Client: The target is a bacterial AtuA-like ferredoxin-fold domain-containing protein: MRIQLVRIAHARGGDKGDKADLGLFAYDVATYAVLKREVSAERVAAHFAGIAKGKVECFPLDNLLALKFVLHEALDGGAARSLRSDNLGKSLAAGLLRMEIEVPDDFPLRHPGPI

The starting nanobody, numbered sequentially, is: EVQLVESGGGLVQPGGSLRLSCAASGRTDSINAMAWFRQAPGQEREFVAGILWDGGRTLYADSVRGRFTNSRDNSKNTLYLQMNSLRAEDTAVYYCAADFTQFIEFLYHPEIYEYWGQGTLVTVSS

Predicted starting complex, target first:
Amino acid sequence: MRIQLVRIAHARGGDKGDKADLGLFAYDVATYAVLKREVSAERVAAHFAGIAKGKVECFPLDNLLALKFVLHEALDGGAARSLRSDNLGKSLAAGLLRMEIEVPDDFPLRHPGPI
Amino acid sequence: EVQLVESGGGLVQPGGSLRLSCAASGRTDSINAMAWFRQAPGQEREFVAGILWDGGRTLYADSVRGRFTNSRDNSKNTLYLQMNSLRAEDTAVYYCAADFTQFIEFLYHPEIYEYWGQGTLVTVSS
Repeated sequence: MRIQLVRIAHARGGDKGDKADLGLFAYDVATYAVLKREVSAERVAAHFAGIAKGKVECFPLDNLLALKFVLHEALDGGAARSLRSDNLGKSLAAGLLRMEIEVPDDFPLRHPGPI
Repeated sequence: EVQLVESGGGLVQPGGSLRLSCAASGRTDSINAMAWFRQAPGQEREFVAGILWDGGRTLYADSVRGRFTNSRDNSKNTLYLQMNSLRAEDTAVYYCAADFTQFIEFLYHPEIYEYWGQGTLVTVSS
């Protein structure tokens, strides 16, 4: 089944200068394995196309069951500012949670969605 | 474009104290996290202590909790490590690291830090 990330994970966002710092957190090892396989830097870059102009880096943090993403040139978008984001990092974290991935049909869901 | 320079290392007896400094220069407005790591011979770098500039939150490795204290100057360009009750196992090269991260839990991970200093040697011996 195809689901938004919000159904199985939570995210945090922050920004400084023209970079954004996103954390994507799994609740258990099984979910982390799915996130690590499905949520690549390339897919995140495609998901944020038109907002983040630069590269996207992914740092797996296995002992936290988390993926860190750094979005370069994330504040270069007049579009991001024209979307009236008062908290760009938090807005990008919510945006990340809208990304859809394929999971097994009986995979445990933790949160309502879509968002 | 950030340079980090550690200082304050030296020889000290067990039970003694030492204060390390890490001076940041260049584009320091892009930094939000600074940390101390240490590396003993034959060991991997290990986290010692870290701080987020925004909010002033600090984090310590269990091995140093209660003995070491992070602090910063008013300009947020210099990180200090006050080391008290020093032990032989505290002997290492101490490295300063910096990054823009907003998240306290990422500070443990040396791989996330964009900038590193050259290190300052601390030797705890009789």

Consultant: All structures and binding effects here are computed, not measured.

Client: What happens with E to L at position 105 and E to R at position 114?

Consultant: E105 forms a salt bridge with target R12 and touches L64, while E114 pairs with target K19. The variant is predicted to be deleterious. No reliable pose emerges, perhaps because both charge pairs are removed.

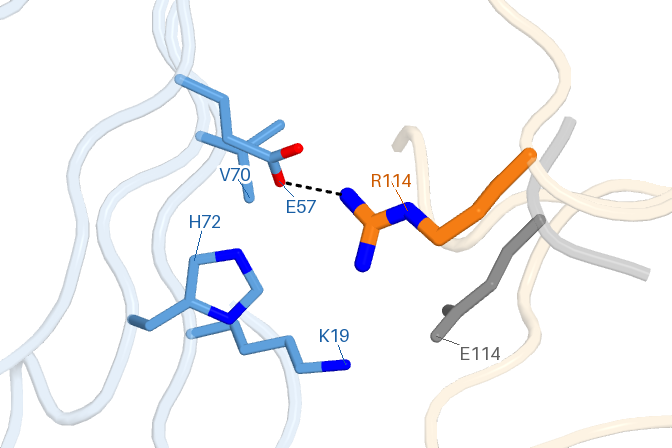
E to R at position 114 near target K19 and E57, with old side chains gray, new ones orange and target residues blue. Throughout, dashed lines are the polar contacts of just the one model drawn; the text goes by what most predictions agree on, which may be fewer bonds.

Client: And T to Y at position 101 with E to D at position 105?

Consultant: T101 hydrogen-bonds to target D21, and E105 pairs with target R12. These replacements are predicted to be deleterious, leaving the pose uncertain. Tyrosine may be too bulky, or aspartate too short.

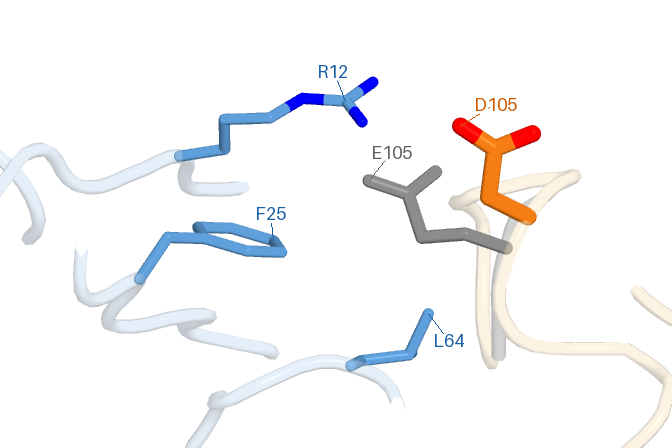
E to D at position 105, overlaid on the template's pose, near target R12, F25 and L64.

Client: What about F to N at position 106 and H to G at position 109?

Consultant: F106 nestles against target F25, L61, L64 and K68; H109 touches target L61 and hydrogen-bonds to N63. The predicted effect is deleterious. Placement is unresolved, but both replacements probably leave this greasy patch less covered.

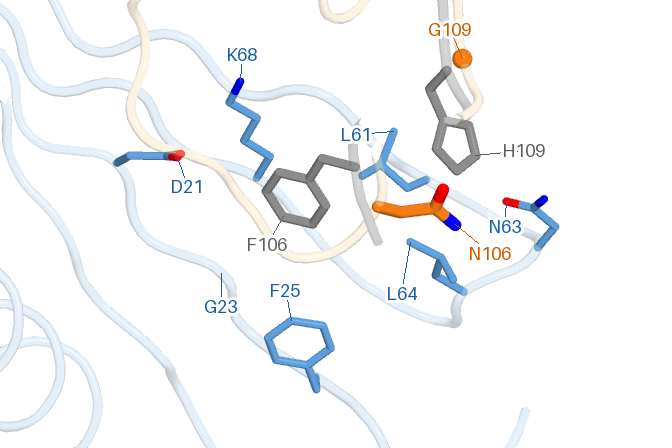
F to N at position 106 and H to G at position 109, overlaid on the template's pose, near target F25, L61 and N63.

Client: Q to E at position 102, with H to L at position 109?

Consultant: Q102 touches target G14 and bonds through its backbone to D21; H109 meets target L61 and N63. This pair is predicted to be deleterious, with no dependable pose. Glutamate may repel D21, and leucine's side chain cannot hydrogen-bond.

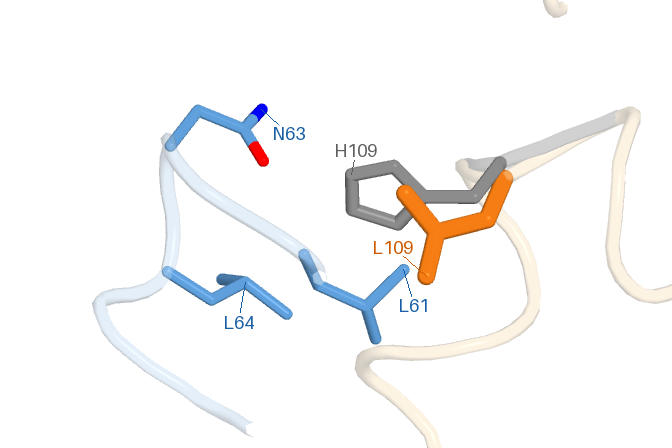
H to L at position 109, overlaid on the template's pose, near target L61, N63 and L64.

Client: How do Y to Q at position 108 and H to N at position 109 fare?

Consultant: Y108 has no stable contact, while H109 meets target L61 and N63. The variant is predicted to be strongly beneficial and becomes the template. N109 keeps both contacts, Q108 grazes target N63 and L64, and binder E105 leaves L64. Smaller amides may fit this edge better.

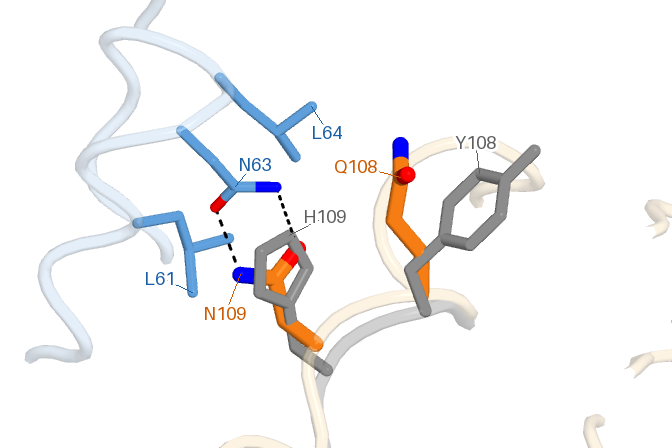
Y to Q at position 108 and H to N at position 109, near target L61, N63 and L64.

Client: Now D to E at position 29 and I to V at position 112?

Consultant: D29 brushes target K16, and I112 rests on target L61 and K68. The prediction is deleterious. E29 still only brushes K16, V112 loses K68, and binder E111 leaves L61. Valine may lack the reach.

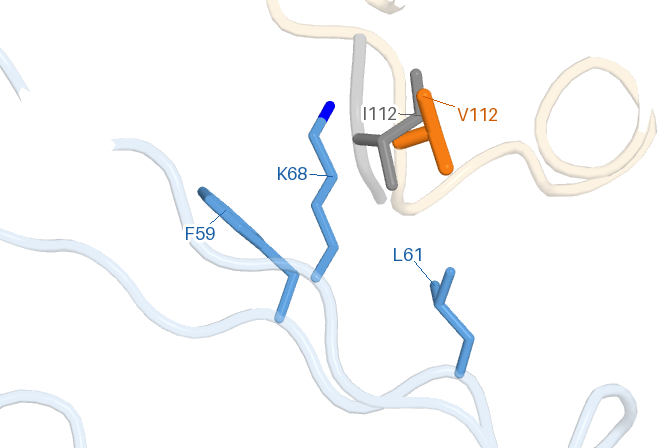
I to V at position 112, near target L61 and K68.

Client: F to K at position 103 and E to Y at position 105?

Consultant: F103 lies against target R12, G13 and D21; E105 pairs with R12 and touches target F25. The combination is predicted to be strongly deleterious. No trustworthy pose results, plausibly because it removes an acid and adds positive charge beside R12.

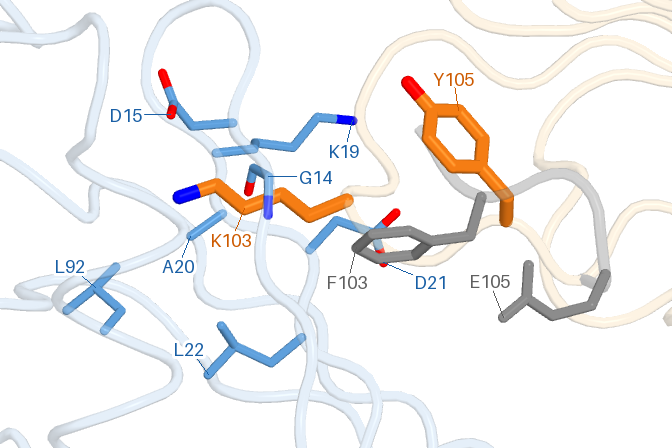
F to K at position 103 and E to Y at position 105, overlaid on the template's pose, near target D21 and L22.

Client: What of I to Y at position 31 and E to V at position 111?

Consultant: I31 skims target K16, and E111 touches target L61. This variant is predicted to be neutral, so the template stays. Y31 still skims K16 and V111 shifts to target F59, suggesting tolerant peripheral sites.

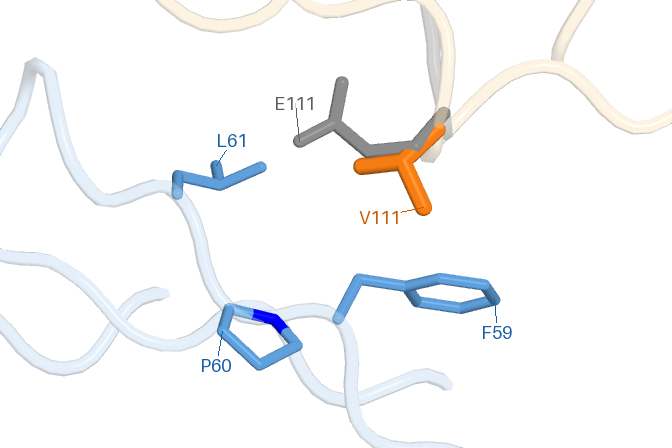
E to V at position 111, near target F59 and L61.

Client: N to S at position 32 and F to W at position 106?

Consultant: N32 contacts target K16, and F106 covers the patch around target F25. A strongly deleterious effect is predicted. S32 hardly reaches K16, W106 trades target L64 for G23, and binder Q102 swaps its bond to target D21 for one to D15. The larger ring may displace the loop.

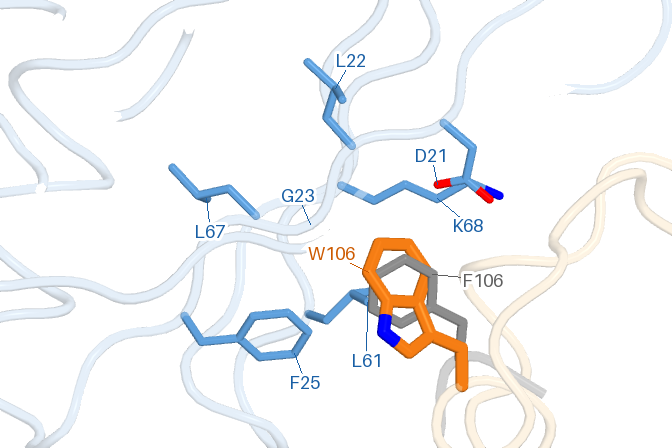
F to W at position 106, near target G23, F25, L61 and K68.

Client: And D to S at position 29 with F to I at position 100?

Consultant: D29 grazes target K16; F100 sits on target K19, A20, D21 and V70. The pair is predicted to be neutral and is not kept. I100 retains those contacts and adds K16, which also gains polar bonds to binder I31, N32 and D54. S29 grazes K16 and G17. Position 100 apparently needs no aromatic ring.

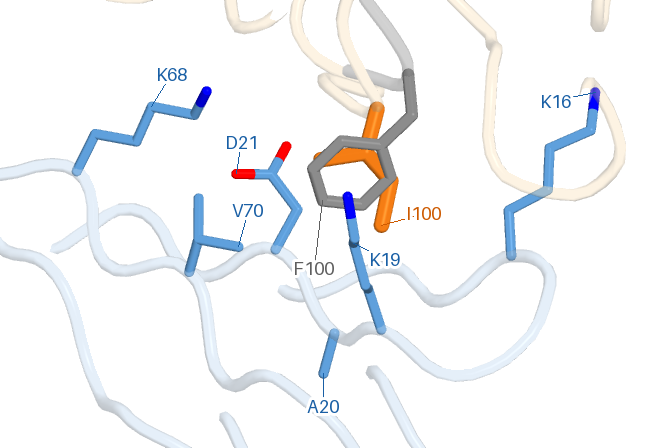
F to I at position 100, near target K16, K19, A20, D21 and V70.

Client: E to R at position 111 and I to V at position 112?

Consultant: Both original residues touch target L61, and I112 also reaches target K68. Together the replacements are predicted to be strongly deleterious, and the pose is undetermined. Arginine may compound the suspected cost of valine.

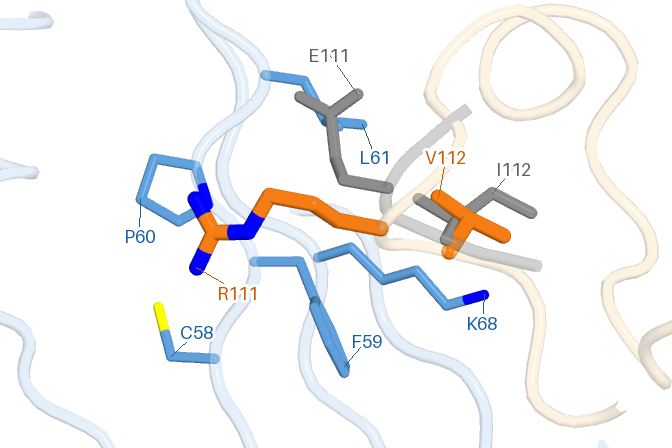
E to R at position 111 and I to V at position 112, near target F59, L61 and K68.

Client: What follows from I to T at position 31 and E to K at position 114?

Consultant: I31 skims target K16, and E114 pairs with target K19. The variant is predicted to be beneficial and is the new template. T31 has no stable contact, while K114 just reaches target E57. Binder F100 and Q102 gain hydrogen bonds to target K68 and D15, though binder E111 and I112 leave L61. The loop may seat better. Evidently the K19 salt bridge is dispensable.

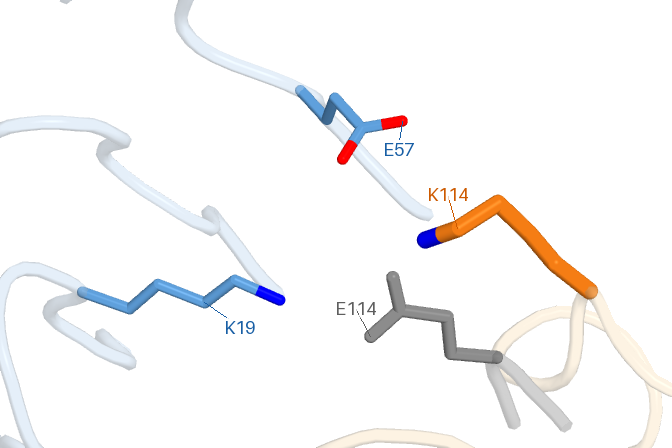
E to K at position 114, near target K19 and E57.

Client: D to V at position 54 and E to M at position 105?

Consultant: D54 lightly touches target K16, and E105 pairs with target R12. This is predicted to be strongly deleterious. V54 loses contact, M105 settles on target F25 and L64, and binder F100 and Q102 lose contacts. Hydrophobic packing seems a poor substitute for the salt bridge.

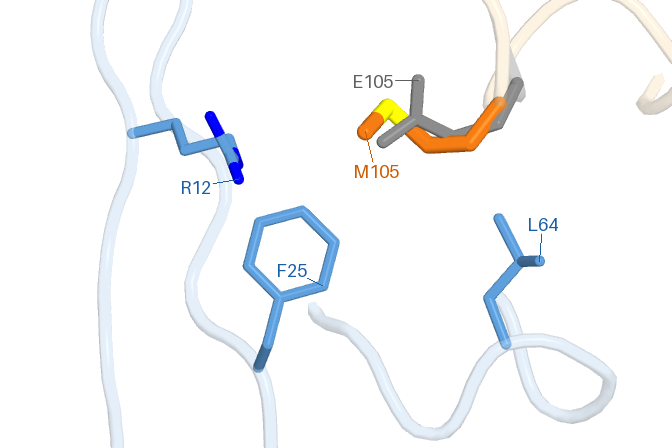
E to M at position 105, near target R12, F25 and L64.

Client: S to T at position 30 and G to D at position 55?

Consultant: S30 touches target K19, and G55 makes no lasting contact. The pair is predicted to be beneficial, and the template takes both. T30 still touches K19 and D55 stays clear, so the contacts do not explain the gain.

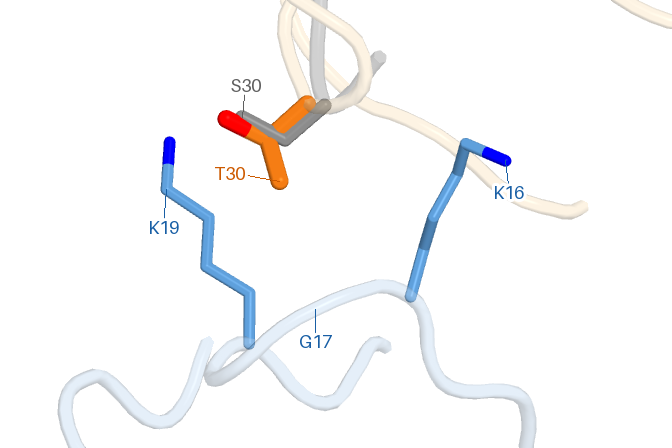
S to T at position 30, near target K16, G17 and K19.

Client: F to W at position 100 and F to G at position 103?

Consultant: F100 covers target K19, A20, D21 and V70 and bonds through its backbone to K68. F103 covers target R12, G13, D21 and L22. The predicted result is strongly deleterious, without a credible pose. Glycine probably leaves a gap, and tryptophan may crowd its site.

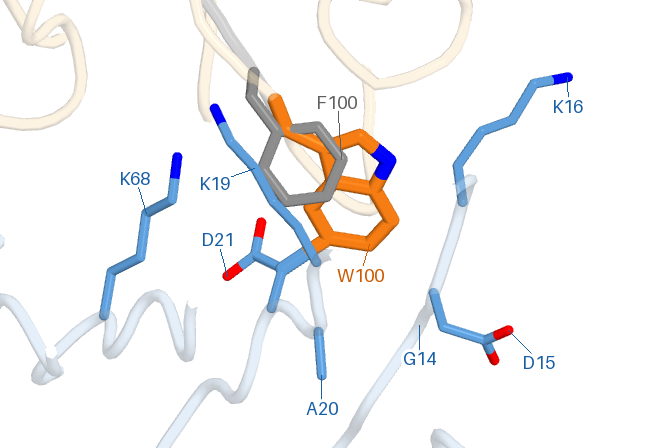
F to W at position 100, near target K19, A20, D21 and K68.

Client: T to S at position 30 and N to H at position 109?

Consultant: T30 touches target K19, and N109 meets target L61 and N63. These reversions are predicted to be strongly deleterious. Both keep their contacts and H109 adds target L64, but binder Q108 loses a hydrogen bond to N63 present in the template. Histidine may crowd its neighbor.

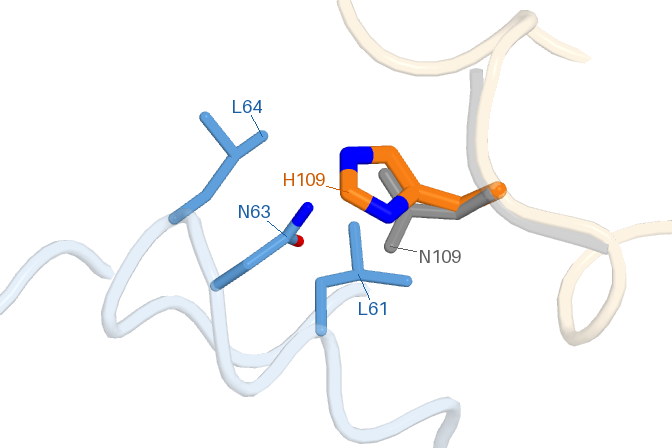
N to H at position 109, near target L61, N63 and L64.

Client: F to S at position 103 and I to L at position 112?

Consultant: F103 lies across target R12, G13, D21 and L22, and I112 touches target K68. The variant is predicted to be strongly deleterious. Its pose is unsettled, as with the other replacements of F103, suggesting that this ring is an anchor.

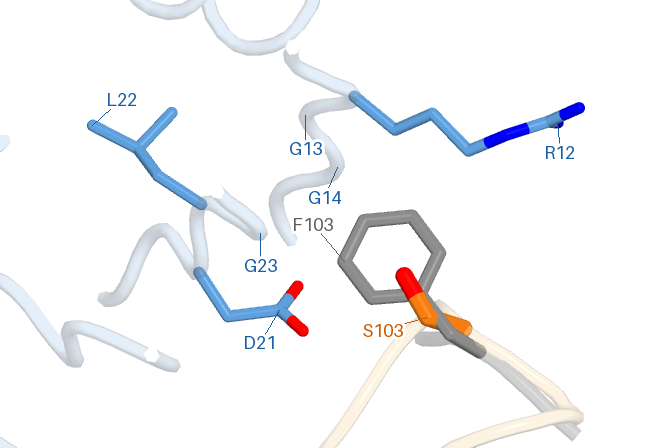
F to S at position 103, near target R12, G13, D21 and L22.

Client: Which design is best overall?

Consultant: The template carrying T30, T31, D55, Q108, N109 and K114 is predicted to be far better than the start, with a confidently modelled interface: EVQLVESGGGLVQPGGSLRLSCAASGRTDTTNAMAWFRQAPGQEREFVAGILWDDGRTLYADSVRGRFTNSRDNSKNTLYLQMNSLRAEDTAVYYCAADFTQFIEFLQNPEIYKYWGQGTLVTVSS

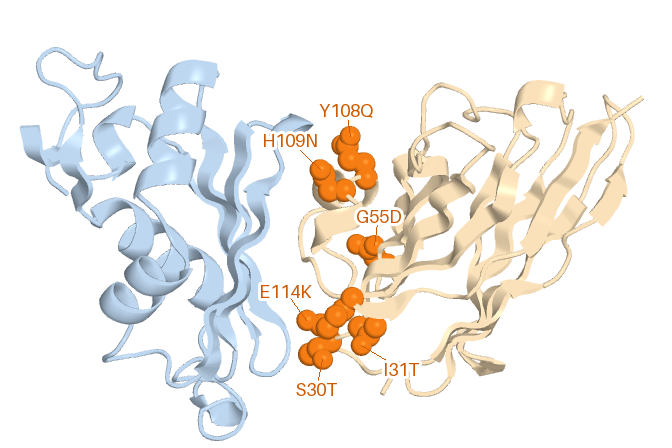
The final complex, with the target pale blue, the binder pale orange and side chains differing from the start as orange spheres.

Client: What does this target want from a binder?

Consultant: The predictions favor an interface carried by CDR3, though paired replacements leave individual credit uncertain. They favor phenylalanine at 103 over target G13 and L22, and at 106 on target F25, L61 and L64. Position 100 suits phenylalanine or isoleucine, and 112 suits isoleucine against target K68.

Around these, they favor T101 and Q102 bonding to target D21, E105 pairing with target R12, and amides at 108 and 109 bonding to target N63. In the final model, binder K114 and D54 add salt bridges to target E57 and K16, and T30 rests on target K19.

They argue against replacing F103 or E105, shrinking or enlarging F106, shortening I112, or restoring histidine at 109.